# Minibinder variants against a phosphotransferase system IIA component

The target was a phosphotransferase system IIA component from Vibrionales, possibly a single domain of the full protein. Its binding site consisted mostly of β-strands and their connecting loops.

Target sequence: MVIQFSGGKIIVTPHEVVVRLGHDNRVTLQAQAEAITLMGKGANVMIANGSESKWSVKLDDEEQLSAIAQTLGCDLL

Starting minibinder, 93 residues: SASDRRMLAALEEAYREAEARGGVYQVVVIEPRAAAPGDRSRVTINLPDGDTLPIRKVDPARVRDPVELDDGITLRPAPGRPGMLVIFVRRPQ

The predicted pose of the binder on its target:
């Protein structure tokens, strides 16, 4: 599944998330599904608690977070 | 978790700065870490000469001032938050 948002695009599978930011995929964020925490309720933030890095990115709305949560099979907090 | 709350706070602070600068930047907050079992998260920056910069190779203690890595990509420390970095990336138009 591919989600377009203001910062670029998010590629979501049941196994991983890949975020491509800016023009021409200048910055790539990647994490396994198990590392993802989705924070709704006004925050609209995705956090990855990964082995090489912990990273975070804010999305545009809760609908985008819900779509990610459905594909990953995890809760939206 | 306290770690998640710290990152959320840093992200909110960086987004307020980005909004004050016209809102054209996507923000990422990063805390590089020693490897932990079973997890494969990565952050990579594509440089203009075709090289890549994996964030795991960046020592946060060496980044004291904002650095422009490419047109529209800035890396800086998160003020008051040792070990955290902020990336500003110009949004696609």
């Amino acid at each position: 599944m591919v989600i377009q948002f203001s910062g670029g695009k998010i590629i979501v599978t049941p196994h991983e998330v890949v975020v491509r930011l800016g023009h021409d995929n200048r910055v790539t964020l990647q994490a396994q599904a198990e590392a993802i925490t989705l924070m709704g309720k006004g925050a609209n933030v995705m956090i990855a608690n990964g082995s090489e890095s912990k990273w975070s990115v804010k999305l545009d709305d809760e609908e985008q977070l819900s779509a990610i949560a459905q594909t990953l099979g995890c809760d939206l907090l | 978790s306290a770690s998640d709350r710290r990152m959320l706070a840093a992200l909110e602070e960086a987004y307020r700065e980005a909004e004050a600068r016209g809102g054209v930047y996507q923000v990422v907050v990063i805390e590089p870490r020693a490897a932990a079992p079973g997890d494969r998260s990565r952050v990579t920056i594509n440089l203009p000469d075709g090289d890549t910069l994996p964030i795991r190779k960046v020592d946060p203690a060496r980044v004291r001032d904002p650095v422009e890595l490419d047109d529209g990509i800035t890396l800086r420390p998160a003020p008051g938050r040792p070990g955290m970095l902020v990336i500003f990336v110009r949004r696609p138009q």

In the starting model, binder strand 1 paired with the backbone of target Lys54 and Ser56, and binder strand 2 with that of target Arg26, Thr28 and Gln30. The binder's first helix lay over target Val45 and Ile47, while its C-terminal end reached target Leu21, Val27 and the loop around Gly7.

All structures and binding changes were computed predictions, and none was measured in the lab. Each step applied one or more swaps to the baseline, meaning the best design up to that point.

## The paired strands and the C-terminal end

Step 1 tested V29R+I45T+R90Y+Q93R, which was classified as strongly affinity-reducing in the prediction. Binder Val29 had paired with the backbone of target Ser56, whereas the other three positions had only grazed the target. The variant could not be placed reliably, so there were no new contacts to read. Replacing two hydrophobic strand residues with polar ones may have unsettled the binder, but no swap was isolated.

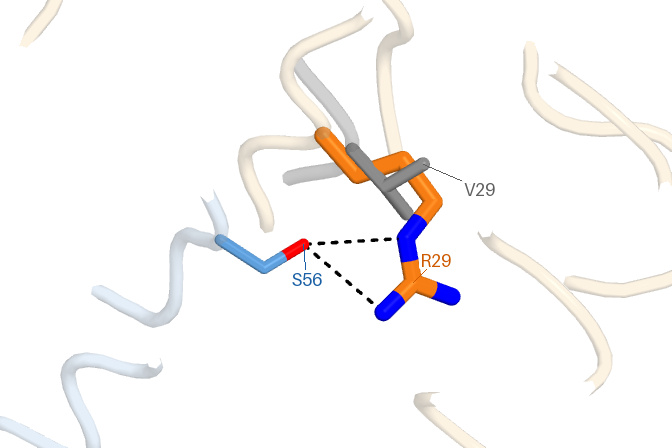
V29R beside target Ser56, with the old side chain gray, the new one orange and target residues blue, as in all close-ups. Here and below, any dashes link polar atoms that lie close in one sampled model; the text counts only contacts that most of the models share.

In step 2, the predicted affinity conferred by Y15Q+A36S+T74Q+V89I roughly equalled that of the baseline. Binder Gln15 rested against target Lys58 as tyrosine had, and binder Ile89 kept valine's packing against target Leu21 and Val27. Binder positions 36 and 74 stayed marginal to the interface or outside it. With so much preserved, a neutral result was plausible, and the starting design remained the baseline.

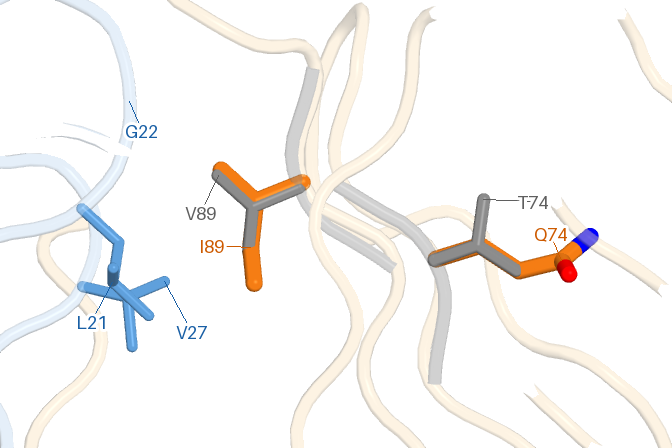
V89I and T74Q, shown with target Leu21, Gly22 and Val27.

In step 3, N46D, when placed in the baseline, shifted predicted binding favorably. Binder Asp46 kept asparagine's backbone pairing and packing with target Arg26 but gave up a hydrogen bond to the backbone of target Asn25. Elsewhere, binder Arg40 gained a hydrogen bond to target Gln32. A negative charge near the target's arginine probably helped, although no salt bridge appeared between them. N46D was carried forward.

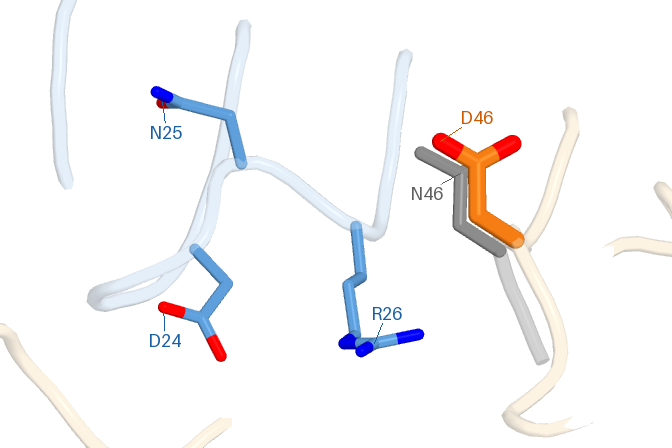
N46D beside target Asp24, Asn25 and Arg26.

In step 4 of the computational screen, V89G was predicted to weaken binding greatly. Binder Val89 had covered target Leu21 and Val27, and glycine, lacking a side chain, made no lasting contact. Binder Val28 picked up packing against target Leu21 and Val57, evidently without compensating. The likely cost was an uncovered hydrophobic patch, perhaps compounded by glycine's poor fit in a β-strand.

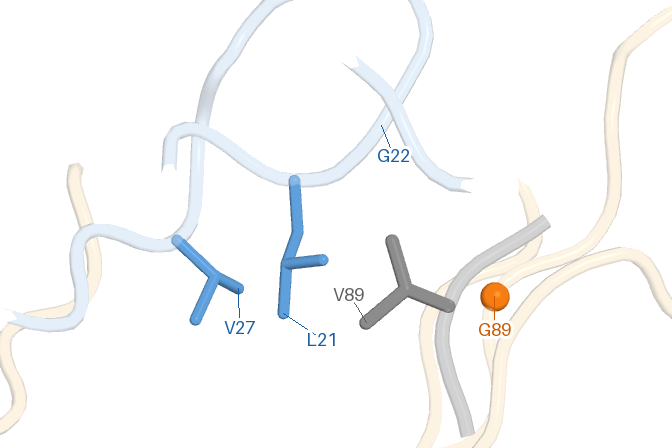
V89G beside target Leu21, Gly22 and Val27.

## The helix, the strands and the connecting loop

In step 5, L8V+R40V+L47Q+R90T was a loss for predicted binding. Binder Val8 still met target Val45 and added Met39, while binder Val40 exchanged arginine's hydrogen bond to target Gln32 for backbone pairing and packing. Binder positions 47 and 90 lost their faint contacts. The damage may have been indirect, since binder Val89 came off target Val27 and binder Arg91 lost its hydrogen bond to target Ser6.

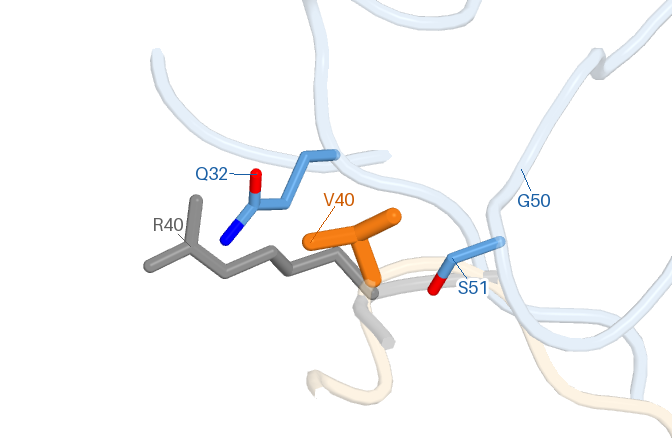
R40V beside target Gln32, Gly50 and Ser51.

The step 6 mutant, Q26M+R40E, was classified by the computation as about affinity-neutral. Binder Met26 stayed against target Phe5 and Gly7 but lost glutamine's contacts with target Leu21, Val57 and the Lys58 backbone. Binder Glu40 gave up the bond to target Gln32, while other binder residues gained contacts with target Glu52. Either the lost contacts mattered little or the new ones offset them. Neither swap was kept.

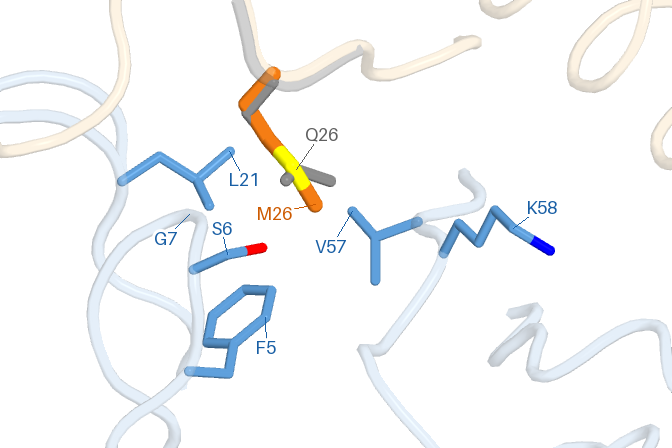
Q26M among target Phe5, Gly7, Leu21, Val57 and Lys58.

In step 7, the modelled affinity conferred by D4L+V28Y trailed that of the baseline. Binder Leu4 packed against target Met39 and Ile47 but could not make aspartate's salt bridge to target Lys54. Binder Tyr28 reached beyond target Leu29 to Leu21, Val27 and Val57, while binder Gln26 lost its hold on target Leu21 and Val57. The ring may have crowded out its neighbor, though its effect could not be separated from that of D4L.

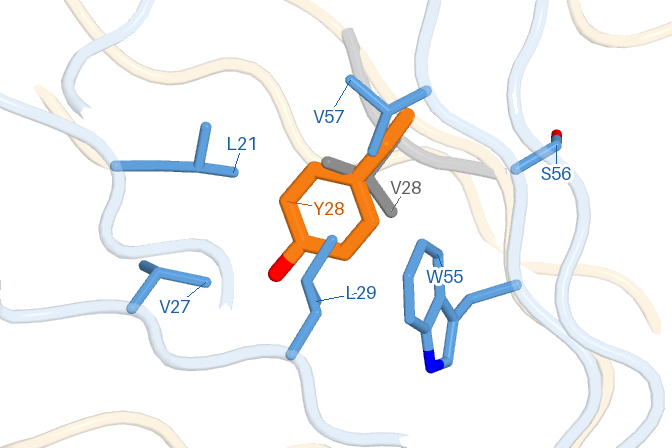
V28Y among target Leu21, Val27, Leu29, Trp55 and Val57.

In step 8, placing V29Q+R42T+V43Y+P92Q in the baseline shifted predicted binding very unfavorably. Binder Gln29 kept its pairing with target Ser56, but strand 2 slipped: binder Thr42 no longer paired with target Gln30, and binder Tyr43 lost valine's packing against target Leu29 and Trp55. Binder Gln92 also surrendered proline's fit against the target loops around Gly7 and Gly22. Tyrosine may have been too bulky for position 43, although any of the swaps could have contributed.

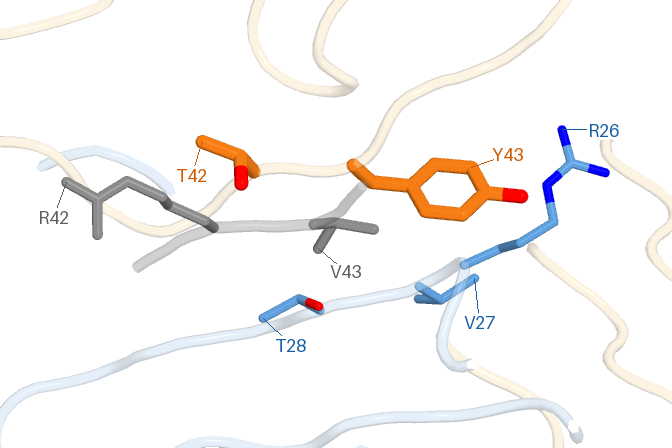
R42T and V43Y near target Arg26, Val27 and Thr28, with the old binder laid onto the new pose.

In step 9, Q26L+E31K+R33T+D46M was predicted to weaken binding. Binder residue 31 switched its backbone partner from target Lys54 to Glu52, which binder Arg33 had held, and binder Leu26 moved onto target Leu29, Trp55 and Ser56. Binder Val29 lost its pairing with target Ser56, while binder Met46 stayed on target Arg26. Strand 1 had apparently slid out of register, a plausible source of the loss.

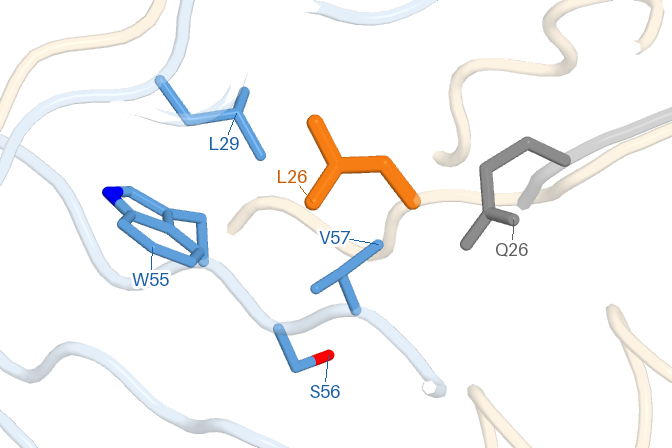
Q26L near target Leu29, Trp55, Ser56 and Val57, with the old binder laid onto the new pose.

## Strand 2 near target Arg26 and Thr28

In step 10, L47M was essentially binding-neutral in the prediction. Binder residue 47 only brushed target Arg26 as either leucine or methionine, so this conservative swap had little interface to alter. Binder Arg40 lost its hydrogen bond to target Gln32 at no evident cost. The baseline stood.

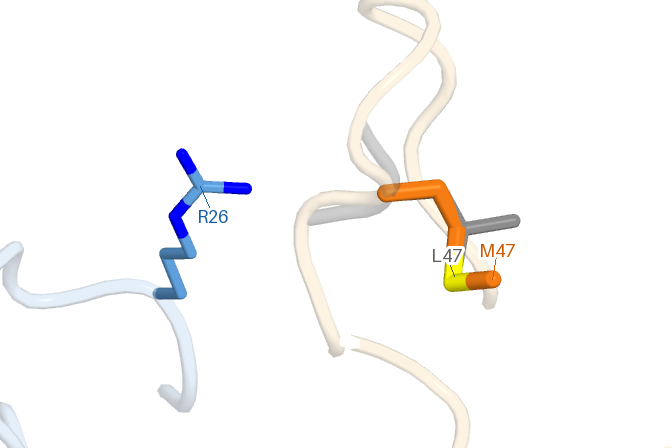
L47M beside target Arg26.

Step 11 tested Q26V+D46E, and its computed classification was roughly affinity-neutral. Binder Val26 retained packing against target Gly7 and Leu21 without glutamine's bond to the target Lys58 backbone, again suggesting that this bond was dispensable. Binder Glu46 preserved both the negative charge and the contacts with target Arg26. Neither swap was adopted.

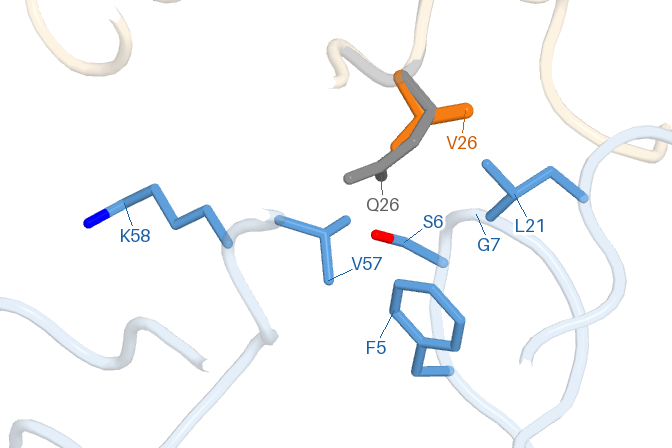
Q26V among target Phe5, Gly7, Leu21, Val57 and Lys58.

In step 12, the affinity expected from L8I+T44Y about matched that of the baseline, which was retained. Binder Ile8 traded target Val45 for Met39 and Ile47, one hydrophobic surface for another. Binder Tyr44 kept the backbone pairing with target Thr28 and added packing against it. Position 44 seemed to have room for a ring, but the pair brought no net benefit.

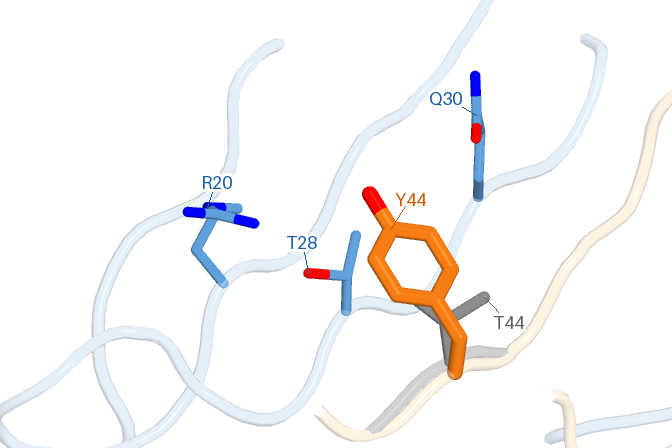
T44Y beside target Arg20, Thr28 and Gln30.

## The loops around target Glu52

In step 13, R56M, when placed in the baseline, left predicted binding about where it was. Binder Met56 still lay against target Glu52 but could not form arginine's salt bridge. Binder Arg42 took up a bridge to the same glutamate, which may have covered the loss. The swap was not carried forward.

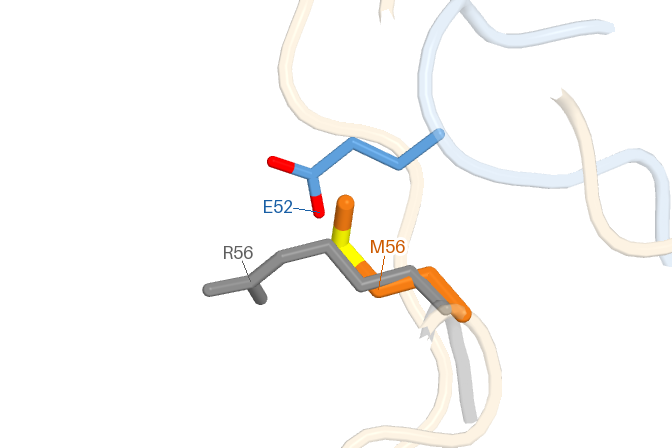
R56M beside target Glu52.

In step 14 of the screen, R33N+D39P was predicted to strengthen binding greatly. Binder Arg33 had lain along target residues 50 to 54, close to the like-charged Lys54, and binder Asp39 had sat close to the like-charged target Glu52. Afterward, binder Asn33 hardly met the target, while binder Pro39 packed against target Glu34 and Ala35 and made a backbone hydrogen bond with target Ser51.

Binder Ile30, Glu31 and Pro32 also gained contacts with target Trp55, Lys54 and Ser53, respectively, although binder Asp4 lost its salt bridge. Relief of repulsion and a stiffer loop probably allowed a better fit, but neither swap was tested alone. Both entered the baseline.

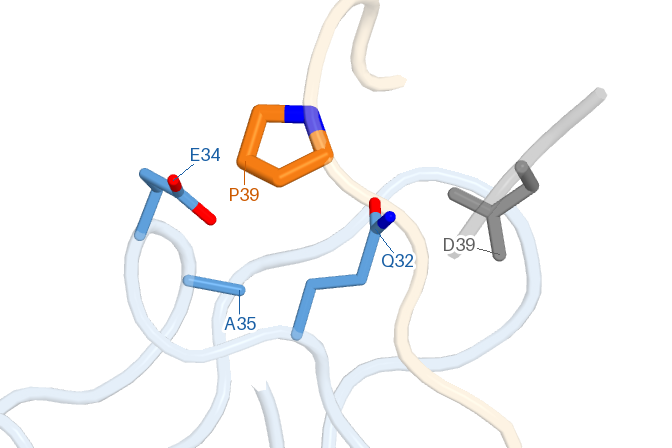
D39P near target Gln32, Glu34 and Ala35, with the old binder laid onto the new pose.

## The flanks of the site and the start of strand 2

In step 15, Y15A+V27P+I30V+D70R was a gain for predicted binding. Binder Ala15 largely withdrew from target Lys58, binder Pro27 remained peripheral, and binder Val30 stayed on target Trp55. At binder position 70, a salt bridge to target Arg26 gave way to a close approach of like charges, which would ordinarily be unfavorable. The contacts did not explain the gain. All four swaps were carried forward.

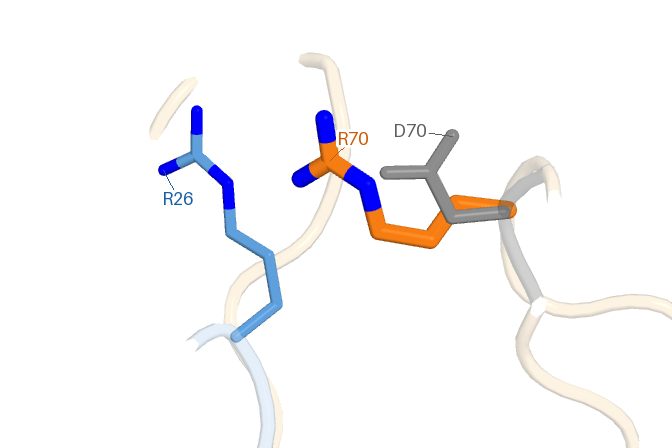
D70R beside target Arg26.

The step 16 mutant was Q26H+S41R, and its predicted classification was affinity-reducing. Binder His26 kept the hydrogen bond to the target Lys58 backbone. Binder Ser41 had nestled against target Ala31 and Gly50, bonding to the backbone of target Gly50 and Ser53, and arginine lost all of this. Binder Glu31, Pro32 and Ala34 lost contacts too. A long side chain in a tight polar niche seemed the likelier cause, though it was not isolated.

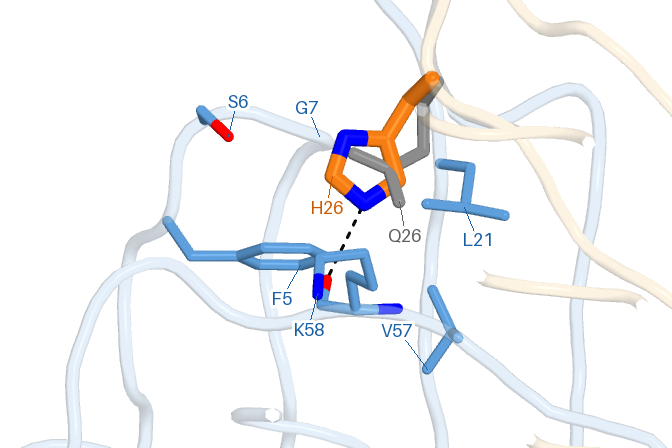
Q26H among target Phe5, Gly7, Leu21, Val57 and Lys58.

In step 17, the computed affinity conferred by R56D+V63A+R70D+V89I fell below that of the baseline. Binder Asp56 replaced a salt bridge to target Glu52 with a like charge, whereas binder Asp70 restored the bridge to target Arg26. Binder Ile89 kept the same hydrophobic partners, and position 63 stayed off the target. Since methionine had been tolerated at binder position 56, repulsion was a more plausible explanation than the missing bridge alone, though the other swaps could have contributed.

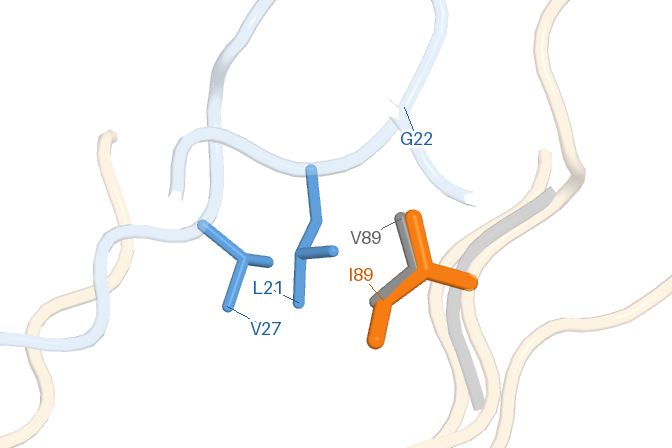
V89I beside target Leu21, Gly22 and Val27.

## The whole interface

The best design was the baseline set in step 15, carrying Y15A+V27P+I30V+R33N+D39P+N46D+D70R. Its predicted binding was far better than that of the start, and its interface was modelled with confidence.

Final sequence: SASDRRMLAALEEAAREAEARGGVYQPVVVEPNAAAPGPRSRVTIDLPDGDTLPIRKVDPARVRDPVELRDGITLRPAPGRPGMLVIFVRRPQ

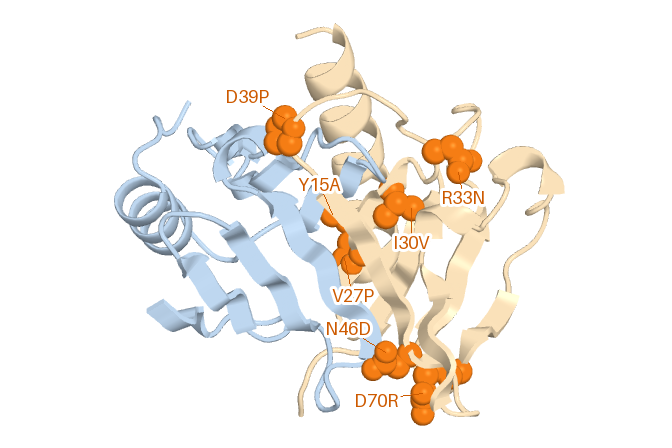
The final complex, with the target pale blue, the binder pale orange and side chains that differ from the start as orange spheres.

The predictions favored a binder that kept both strands in register, with residues 29 and 31 pairing with target Ser56 and Lys54, and residues 40, 42, 44 and 46 running from target Gln32 to Arg26. They favored compact hydrophobic side chains beside this pairing, most clearly valine or isoleucine at binder position 89, over target Leu21 and Val27. The best design also placed Val28, Val30 and Val43 on the patch formed by target Leu29 and Trp55, and its helix packed through Met7, Leu8 and Leu11.

Around that core, the predictions favored an acidic residue at binder position 46, a small polar one at 41, and the uncharged Asn33 and Pro39 together in the loop. Binder position 56 accepted arginine or methionine. They disfavored glycine at binder position 89 and, on the weaker evidence of combined swaps, bulky residues at 28, 41 and 43, long polar ones at 29, and an acid at 56 facing target Glu52.